# Minibinder substitutions against a Bacillus spermidine N(1)-acetyltransferase

The binder covered a surface of Bacillus spermidine N(1)-acetyltransferase formed by a charged helix, neighbouring strands and their loops. All structures and binding effects here were computed; no binder was made or assayed.

Target sequence: MIKISFQDKIRSIHHSFGGDFLNIRLLTPDDAEEYAALRLEALQLNPEGFAMSYEEEPINIEDKYKVRFASSKSMWTFGAFHQGQLVGAVTLIQETLQKLKHRANLTAMYVTPSARGKGAGQSLMTKALSFAREQEDIEQMYLSVVTTNHSAKRLYRSVGFESYAVEEKALKWTDTYADEEKMVLFLS

Starting binder: MEKVIKTIKEKYKGAEFNTVAQDKERKYALFFVLSSETGRIKGIVEVVADLEDNILAIFYEKV

Computed backbone of the complex, before any changes:
Amino acid sequence: MIKISFQDKIRSIHHSFGGDFLNIRLLTPDDAEEYAALRLEALQLNPEGFAMSYEEEPINIEDKYKVRFASSKSMWTFGAFHQGQLVGAVTLIQETLQKLKHRANLTAMYVTPSARGKGAGQSLMTKALSFAREQEDIEQMYLSVVTTNHSAKRLYRSVGFESYAVEEKALKWTDTYADEEKMVLFLS
Amino acid sequence: MEKVIKTIKEKYKGAEFNTVAQDKERKYALFFVLSSETGRIKGIVEVVADLEDNILAIFYEKV
């Protein structure tokens, strides 16, 4: 017979954030350089998300992430660190209009290939969802995922997201289209 | 910085200025949310500019 005490339950919650092999935390401006490198890797593998830059993509991407991580009003980026190295990230964006503030979006989910299949993605999602629950006014979480990204869809379903729509030809690059699956999780 | 904000709002309909970062190295950066016609966030616009309000880069990301 296995007993779970109240103290064991509390310690388990703390360990989910600070495991020996993976540290999940909010990124700060000091993380901007490392995040920029991770983001460029991600965008090279999934170019449909890459933003146009002024003056044909000048080398200012680190500076923009310093701005992004200095702001904490409605946008938060969580990083997964393995042995001090940033190996994955996800961004949470709360809607800003009064009638929409109960909604938040998860975007820019990425785990570097060498860290995949080891729980980093689930840890990032769990941290982002836990943080969203702490915001009190967030009730619904939304994300979009390319329909052919089966591993990402499995991850999102594993943490409680469910598909509610498909946006056909949602993304276009070169002569290729991608459909996006829209997914939602209602927070309890 | 007002000039840069005005330029971005004219270029991206629905852009709402959200925040500005510190000016450590004679640059500043602006963060905007870009809303769809239903009012939901569809993207993020980020701008890096110098202290003379020259735009150095504009970044767009789909949400």

The 63-residue minibinder initially presented four strands to the target. Its E46 and E61 formed salt bridges with target K64 and R68, hydrophobic side chains met target V67 and M75, and a loop reached target E95. Each trial modified the running best and was compared with it.

## Trial 1: F31L

Binder F31, on the second strand, rested against target M75. Leucine was expected to enhance affinity and was carried forward. It touched target V67 and R68 as well as M75, while binder T19 gained contact with V67. The smaller, flexible side chain may have fitted better between helix and strand.

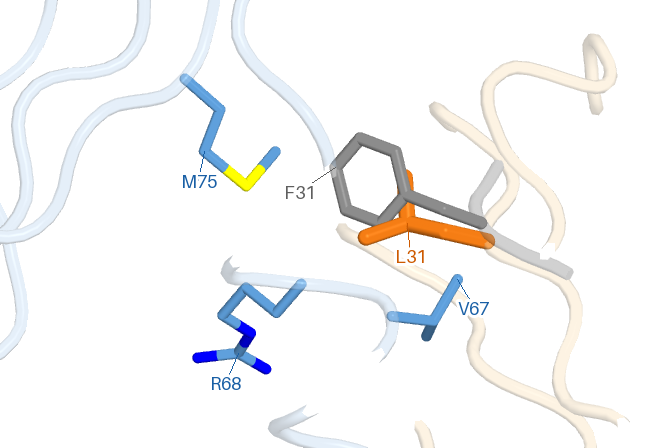
F31L with target V67, R68 and M75, showing the old side chain in gray, the new one in orange and target residues in blue. Only one of the repeated predictions is pictured each time, with dashes for its possible hydrogen bonds; a bond that most other predictions lack is treated as absent in the text.

## Trial 2: L30V

Neighbouring binder L30 only grazed target V67. Valine left predicted affinity essentially unchanged and was not retained. It made no persistent contact, and binder F59 lost contact with target E56; both interactions were apparently dispensable.

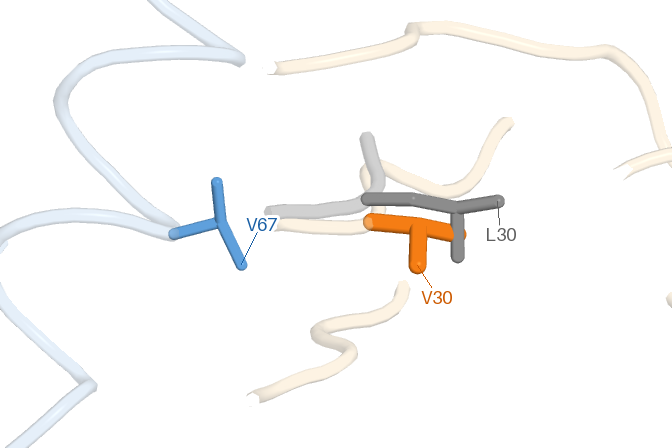
L30V with target V67.

## Trial 3: I44V

Binder I44, on the third strand, lay against target M75. No appreciable affinity change was expected from valine, so isoleucine stayed. Valine still reached M75, suggesting that either branched hydrophobic residue sufficed.

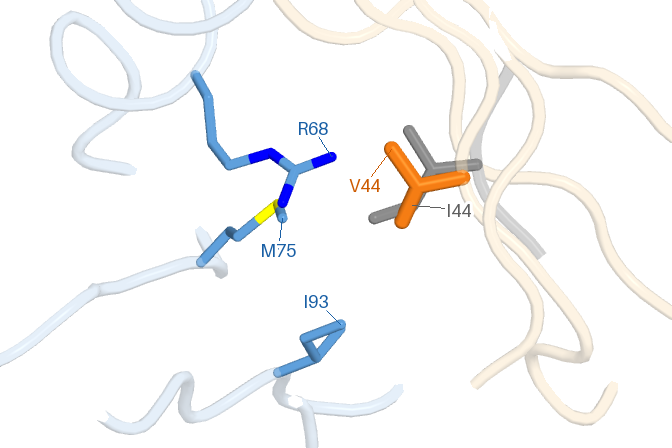
I44V with target R68, M75 and I93.

## Trial 4: L34K

Binder L34, on the second strand, had no lasting contact with the target. With an expected enhancement of affinity, lysine entered the running best. It hydrogen-bonded to target T96, and the binder shifted: its Y28 met target V67 and its F32 met target M75 and I93. Binder T19 and A21 left V67, and binder D23 moved away from the like charge of target D63. The benefit may have come from this rearrangement as much as from the hydrogen bond.

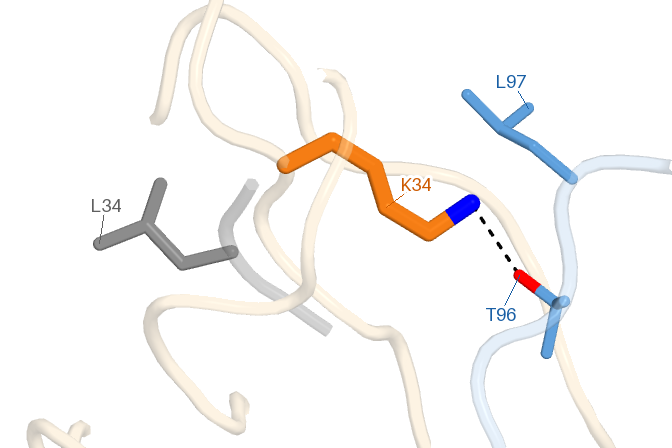
L34K with target T96 and L97.

## Trial 5: T19S

On the first strand, binder T19 hydrogen-bonded to target S71 and lay against S71 and K73. Serine was expected to enhance affinity and was adopted. Only the hydrogen bond remained. Removing threonine's branch may have eased the fit, although the contacts did not explain the gain.

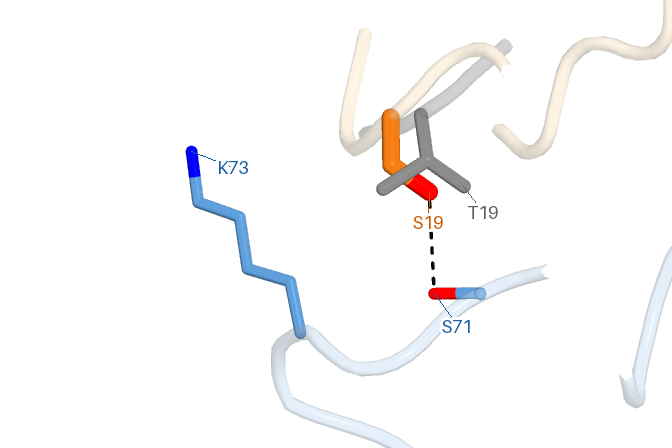
T19S with target S71 and K73.

## Trial 6: L31F and A57L

Binder L31 no longer engaged the target consistently, and A57, on the fourth strand, just brushed target N60. Together, the substitutions were expected to enhance affinity, and both were kept. The restored F31 also lacked stable contacts, whereas L57 lay against target N60 and D63; binder R26 lost a salt bridge to D63. Fuller contact with N60 was a plausible cause, but neither substitution was tried alone in this background.

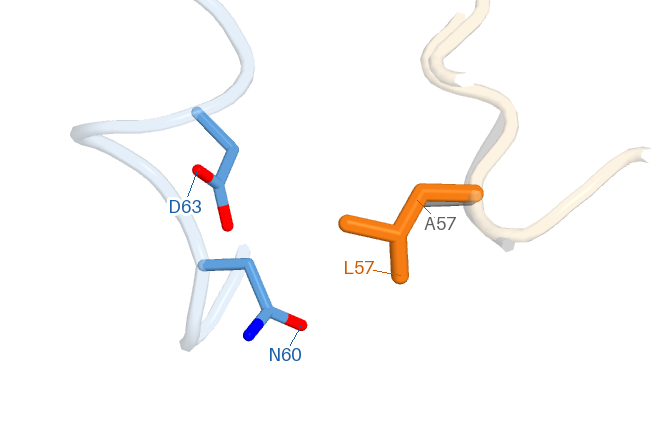
A57L with target N60 and D63.

## Trial 7: L57F

Binder L57 contacted target N60 and D63. Predicted affinity was similar with phenylalanine, and leucine remained. The ring touched only N60, while binder R26 regained its salt bridge to D63, possibly an even exchange.

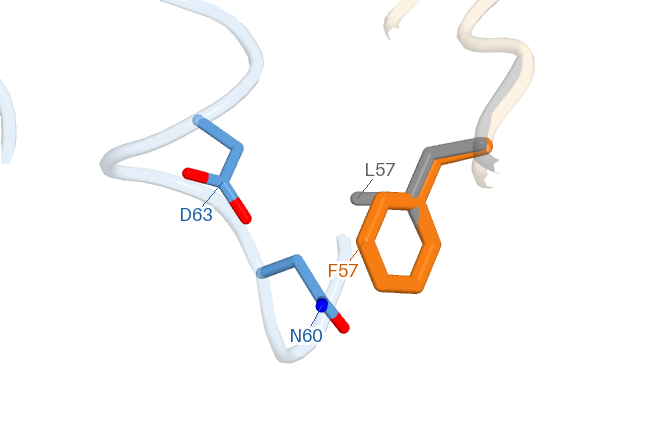
L57F with target N60 and D63.

## Trial 8: S19D and Q22E

Binder S19 hydrogen-bonded to target S71, while Q22, on the same strand, had no regular partner. The pair was expected to be neutral for affinity and was set aside. D19 kept the bond, touched target S71 and K73, and hydrogen-bonded to the backbone of S72 and K73. Binder E22 remained unengaged, and A21 reached target A70. The cost of desolvating a carboxylate may have offset the added bonds.

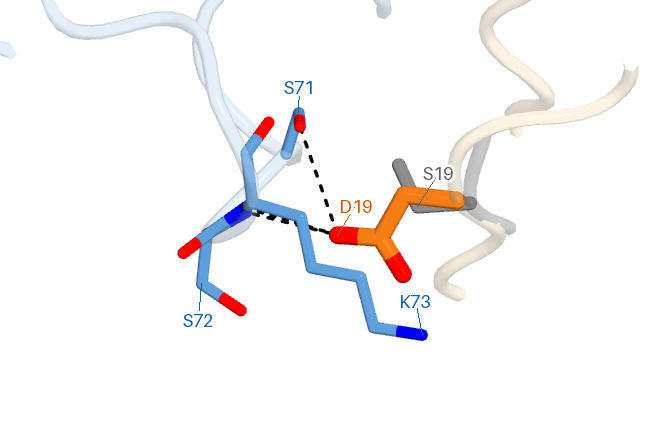
S19D with target S71, S72 and K73.

## Trial 9: E16Q

Binder E16, on the first strand, skimmed target T96 and L97. Glutamine made little difference to expected affinity and was not kept. Its amide hydrogen-bonded to T96, but such a peripheral bond may merely have replaced one with water.

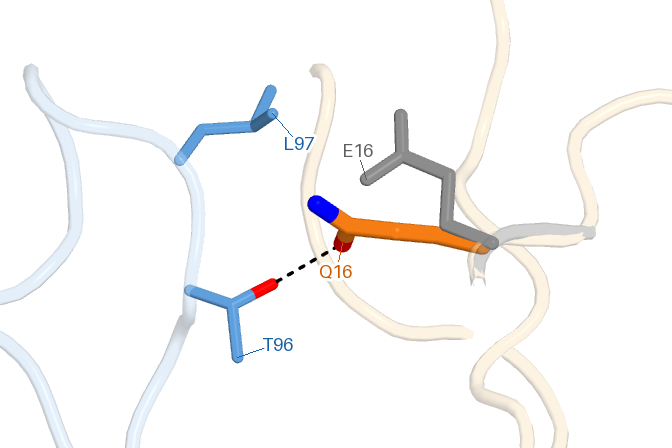
E16Q with target T96 and L97.

## Trial 10: E46I

Binder E46, on the third strand, lay against target V67 and R68 and formed a salt bridge with R68. Isoleucine was expected to reduce affinity sharply and was rejected. It touched target K64 and V67 but could not pair with the arginine. The binder shifted, breaking its S19, F32 and L57 contacts with target S71, S74 and N60, respectively. Binder A21 met target V67 and Y28 hydrogen-bonded to target D63, but binder D23 approached that same acid. The salt bridge had probably anchored the arrangement.

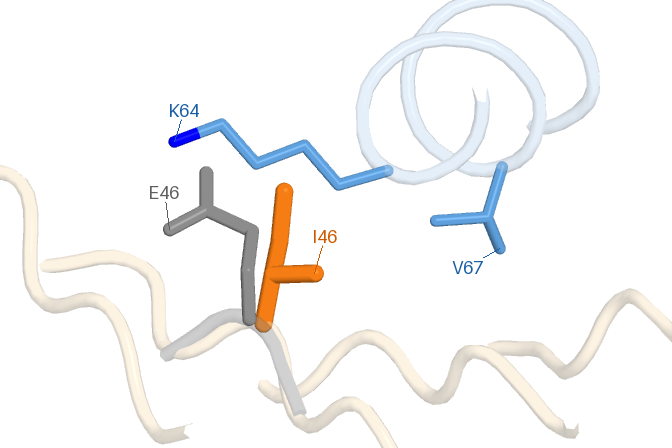
E46I with target K64 and V67, with the old binder superimposed on the new pose.

## Trial 11: R40K

Binder loop residue R40 touched target E95 and sat near the like charge of target R103. Expected affinity held steady with lysine, so arginine stayed. Lysine reproduced both the contact and the charge proximity, which probably explained the equivalence.

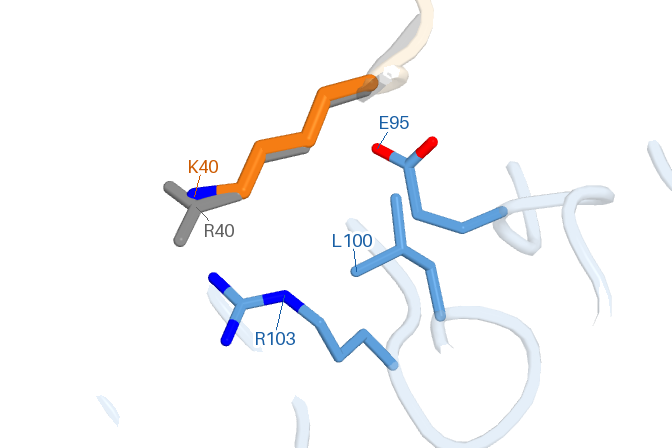
R40K with target E95, L100 and R103.

## Trial 12: V63E

The binder's terminal V63 made only glancing contact with target I93 and T107. Glutamate was expected neither to enhance nor to reduce affinity and was dropped. It remained equally marginal, suggesting a tolerant terminus, while binder Y28 and L30 gained contacts with target K66 and V67, respectively.

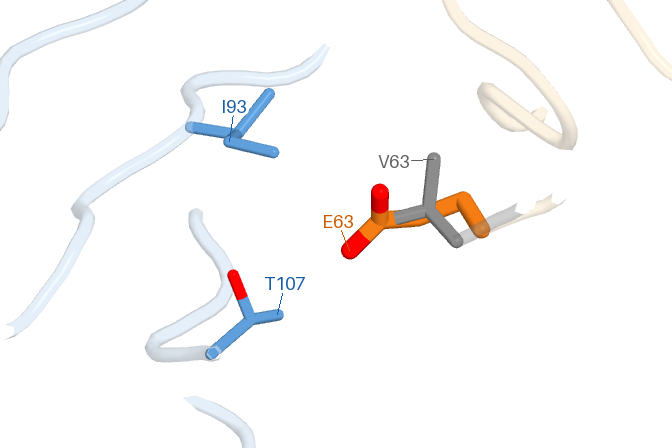
V63E with target I93 and T107.

## Trial 13: F32Y and E61D

Binder F32, on the second strand, lay against target S74, M75, I93 and T96. Binder E61, on the fourth, formed salt bridges with target R39, K64 and R68, touched M52 and sat near E57. A reduction in affinity was expected, and the pair was discarded. Y32 hydrogen-bonded to S74 but lost M75, while the shorter D61 lost the R39 bridge. Either loss could have been responsible, and gains elsewhere, including binder R26 pairing with target D63, evidently did not compensate.

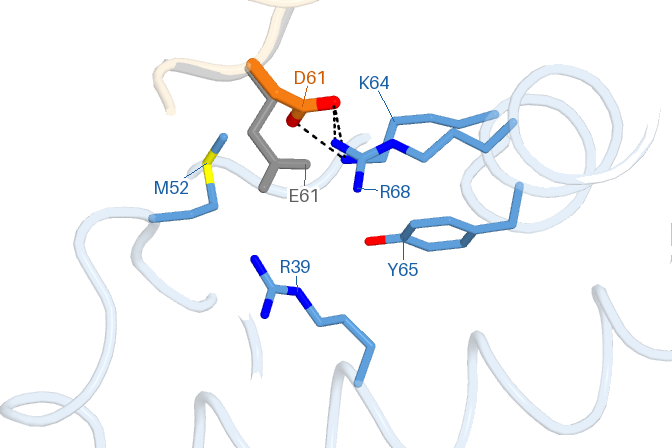
E61D with target R39, M52, K64, Y65 and R68.

## Trial 14: L57Y

Tyrosine replaced binder L57, which lay against target N60 and D63. The predicted effect on affinity was negligible, and the running best stood. Like phenylalanine, tyrosine contacted N60 while binder R26 paired with D63, so its hydroxyl seemed to add nothing.

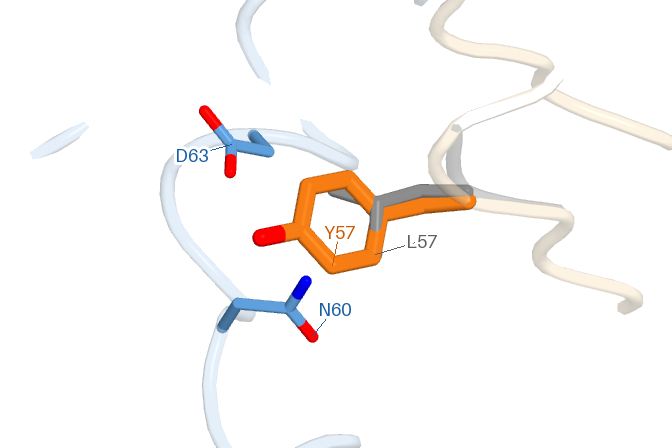
L57Y with target N60 and D63.

## Trial 15: I41W

Binder loop residue I41 touched target E95 and made a backbone hydrogen bond to it. Tryptophan was expected to reduce affinity and was not adopted. It preserved those interactions and reached target I93, and binder K34 met target L97, but binder L30 lost contact with target M75. The bulky indole may have disturbed the fit around that methionine.

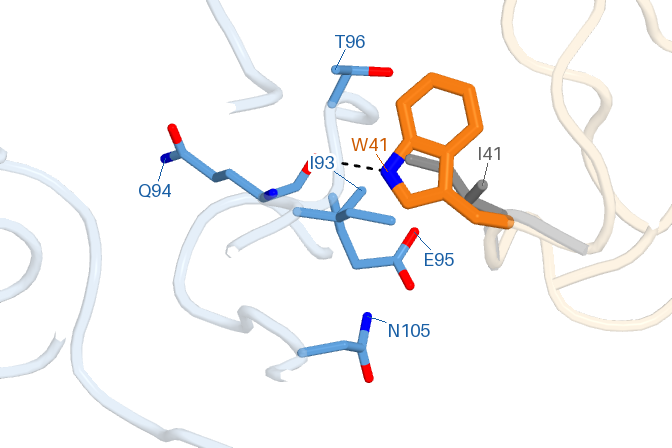
I41W with target I93, Q94, E95, T96 and N105.

## Trial 16: K34L and I44V

Binder K34 hydrogen-bonded to target T96, and I44 contacted target M75. The combination left expected affinity about level, and neither substitution was retained. V44 kept M75, while L34 exchanged the hydrogen bond for hydrophobic contact with target L97. Lysine's earlier advantage therefore seemed to depend on context.

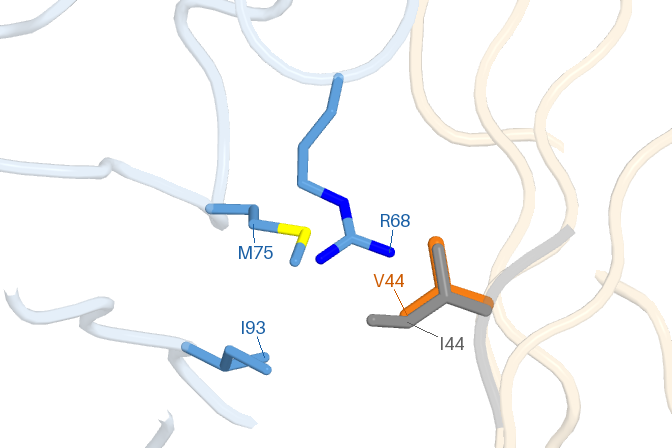
I44V with target R68, M75 and I93.

## Trial 17: L57S

Serine was tried in place of binder L57, the neighbour of target N60 and D63. Comparable affinity was predicted, and leucine was kept. Serine hydrogen-bonded to N60, suggesting that engaging this asparagine mattered more than side-chain bulk.

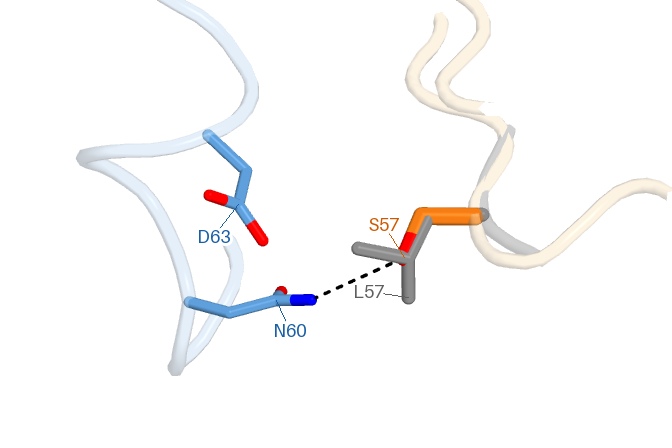
L57S with target N60 and D63.

## Trial 18: R40Y

Binder R40 lay against target E95, close to the positive target R103. Tyrosine brought no clear change in expected affinity and was not carried forward. It removed the like-charge pairing and touched target E95, L100 and R103, so this loop position appeared to contribute little through charge.

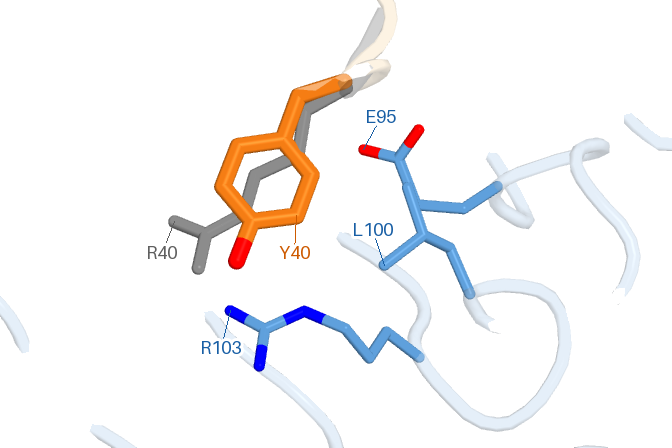
R40Y with target E95, L100 and R103.

## Final design

The overall best came from trial 6 and carried T19S, L34K and A57L, with F31 restored. Its interface was modelled with confidence, and its predicted affinity was much greater than that of the starting binder.

Final binder: MEKVIKTIKEKYKGAEFNSVAQDKERKYALFFVKSSETGRIKGIVEVVADLEDNILLIFYEKV

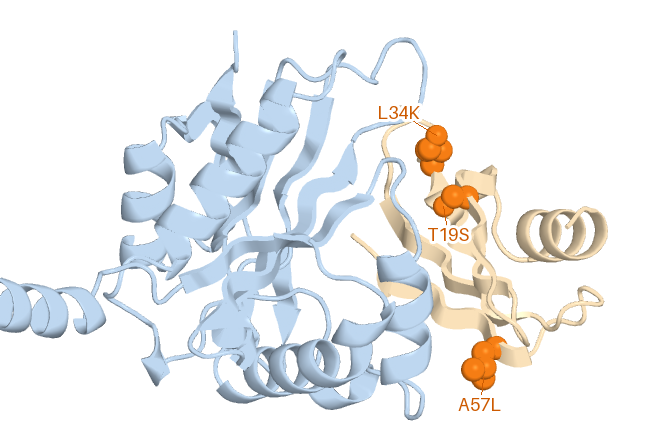
The final complex, with the target in pale blue, the binder in pale orange and side chains differing from the start as orange spheres.

## What the target wanted from a binder

The predictions favored acidic residues facing the target's basic patch: most clearly binder E46 against target R68, and probably E61 reaching target R39, K64 and R68. Beside these, they favored hydrophobic cover of target M75 by binder L30, F32 and isoleucine or valine at 44. Binder Y28 met target V67, F59 lay against the target around N60 and K64, and I41 held target E95 through its backbone.

At the edges, the predictions favored serine over threonine at binder position 19, facing target S71, and accepted either hydrophobic or hydrogen-bonding partners for target N60 at position 57. Lysine at 34 helped in one background but did not appear essential, and positions 16, 40 and 63 tolerated the replacements tried. The changes to avoid were replacing the acid at 46 with a hydrophobic residue, enlarging 41 to tryptophan, and combining F32Y with E61D. Additional contacts alone did not reliably enhance predicted affinity.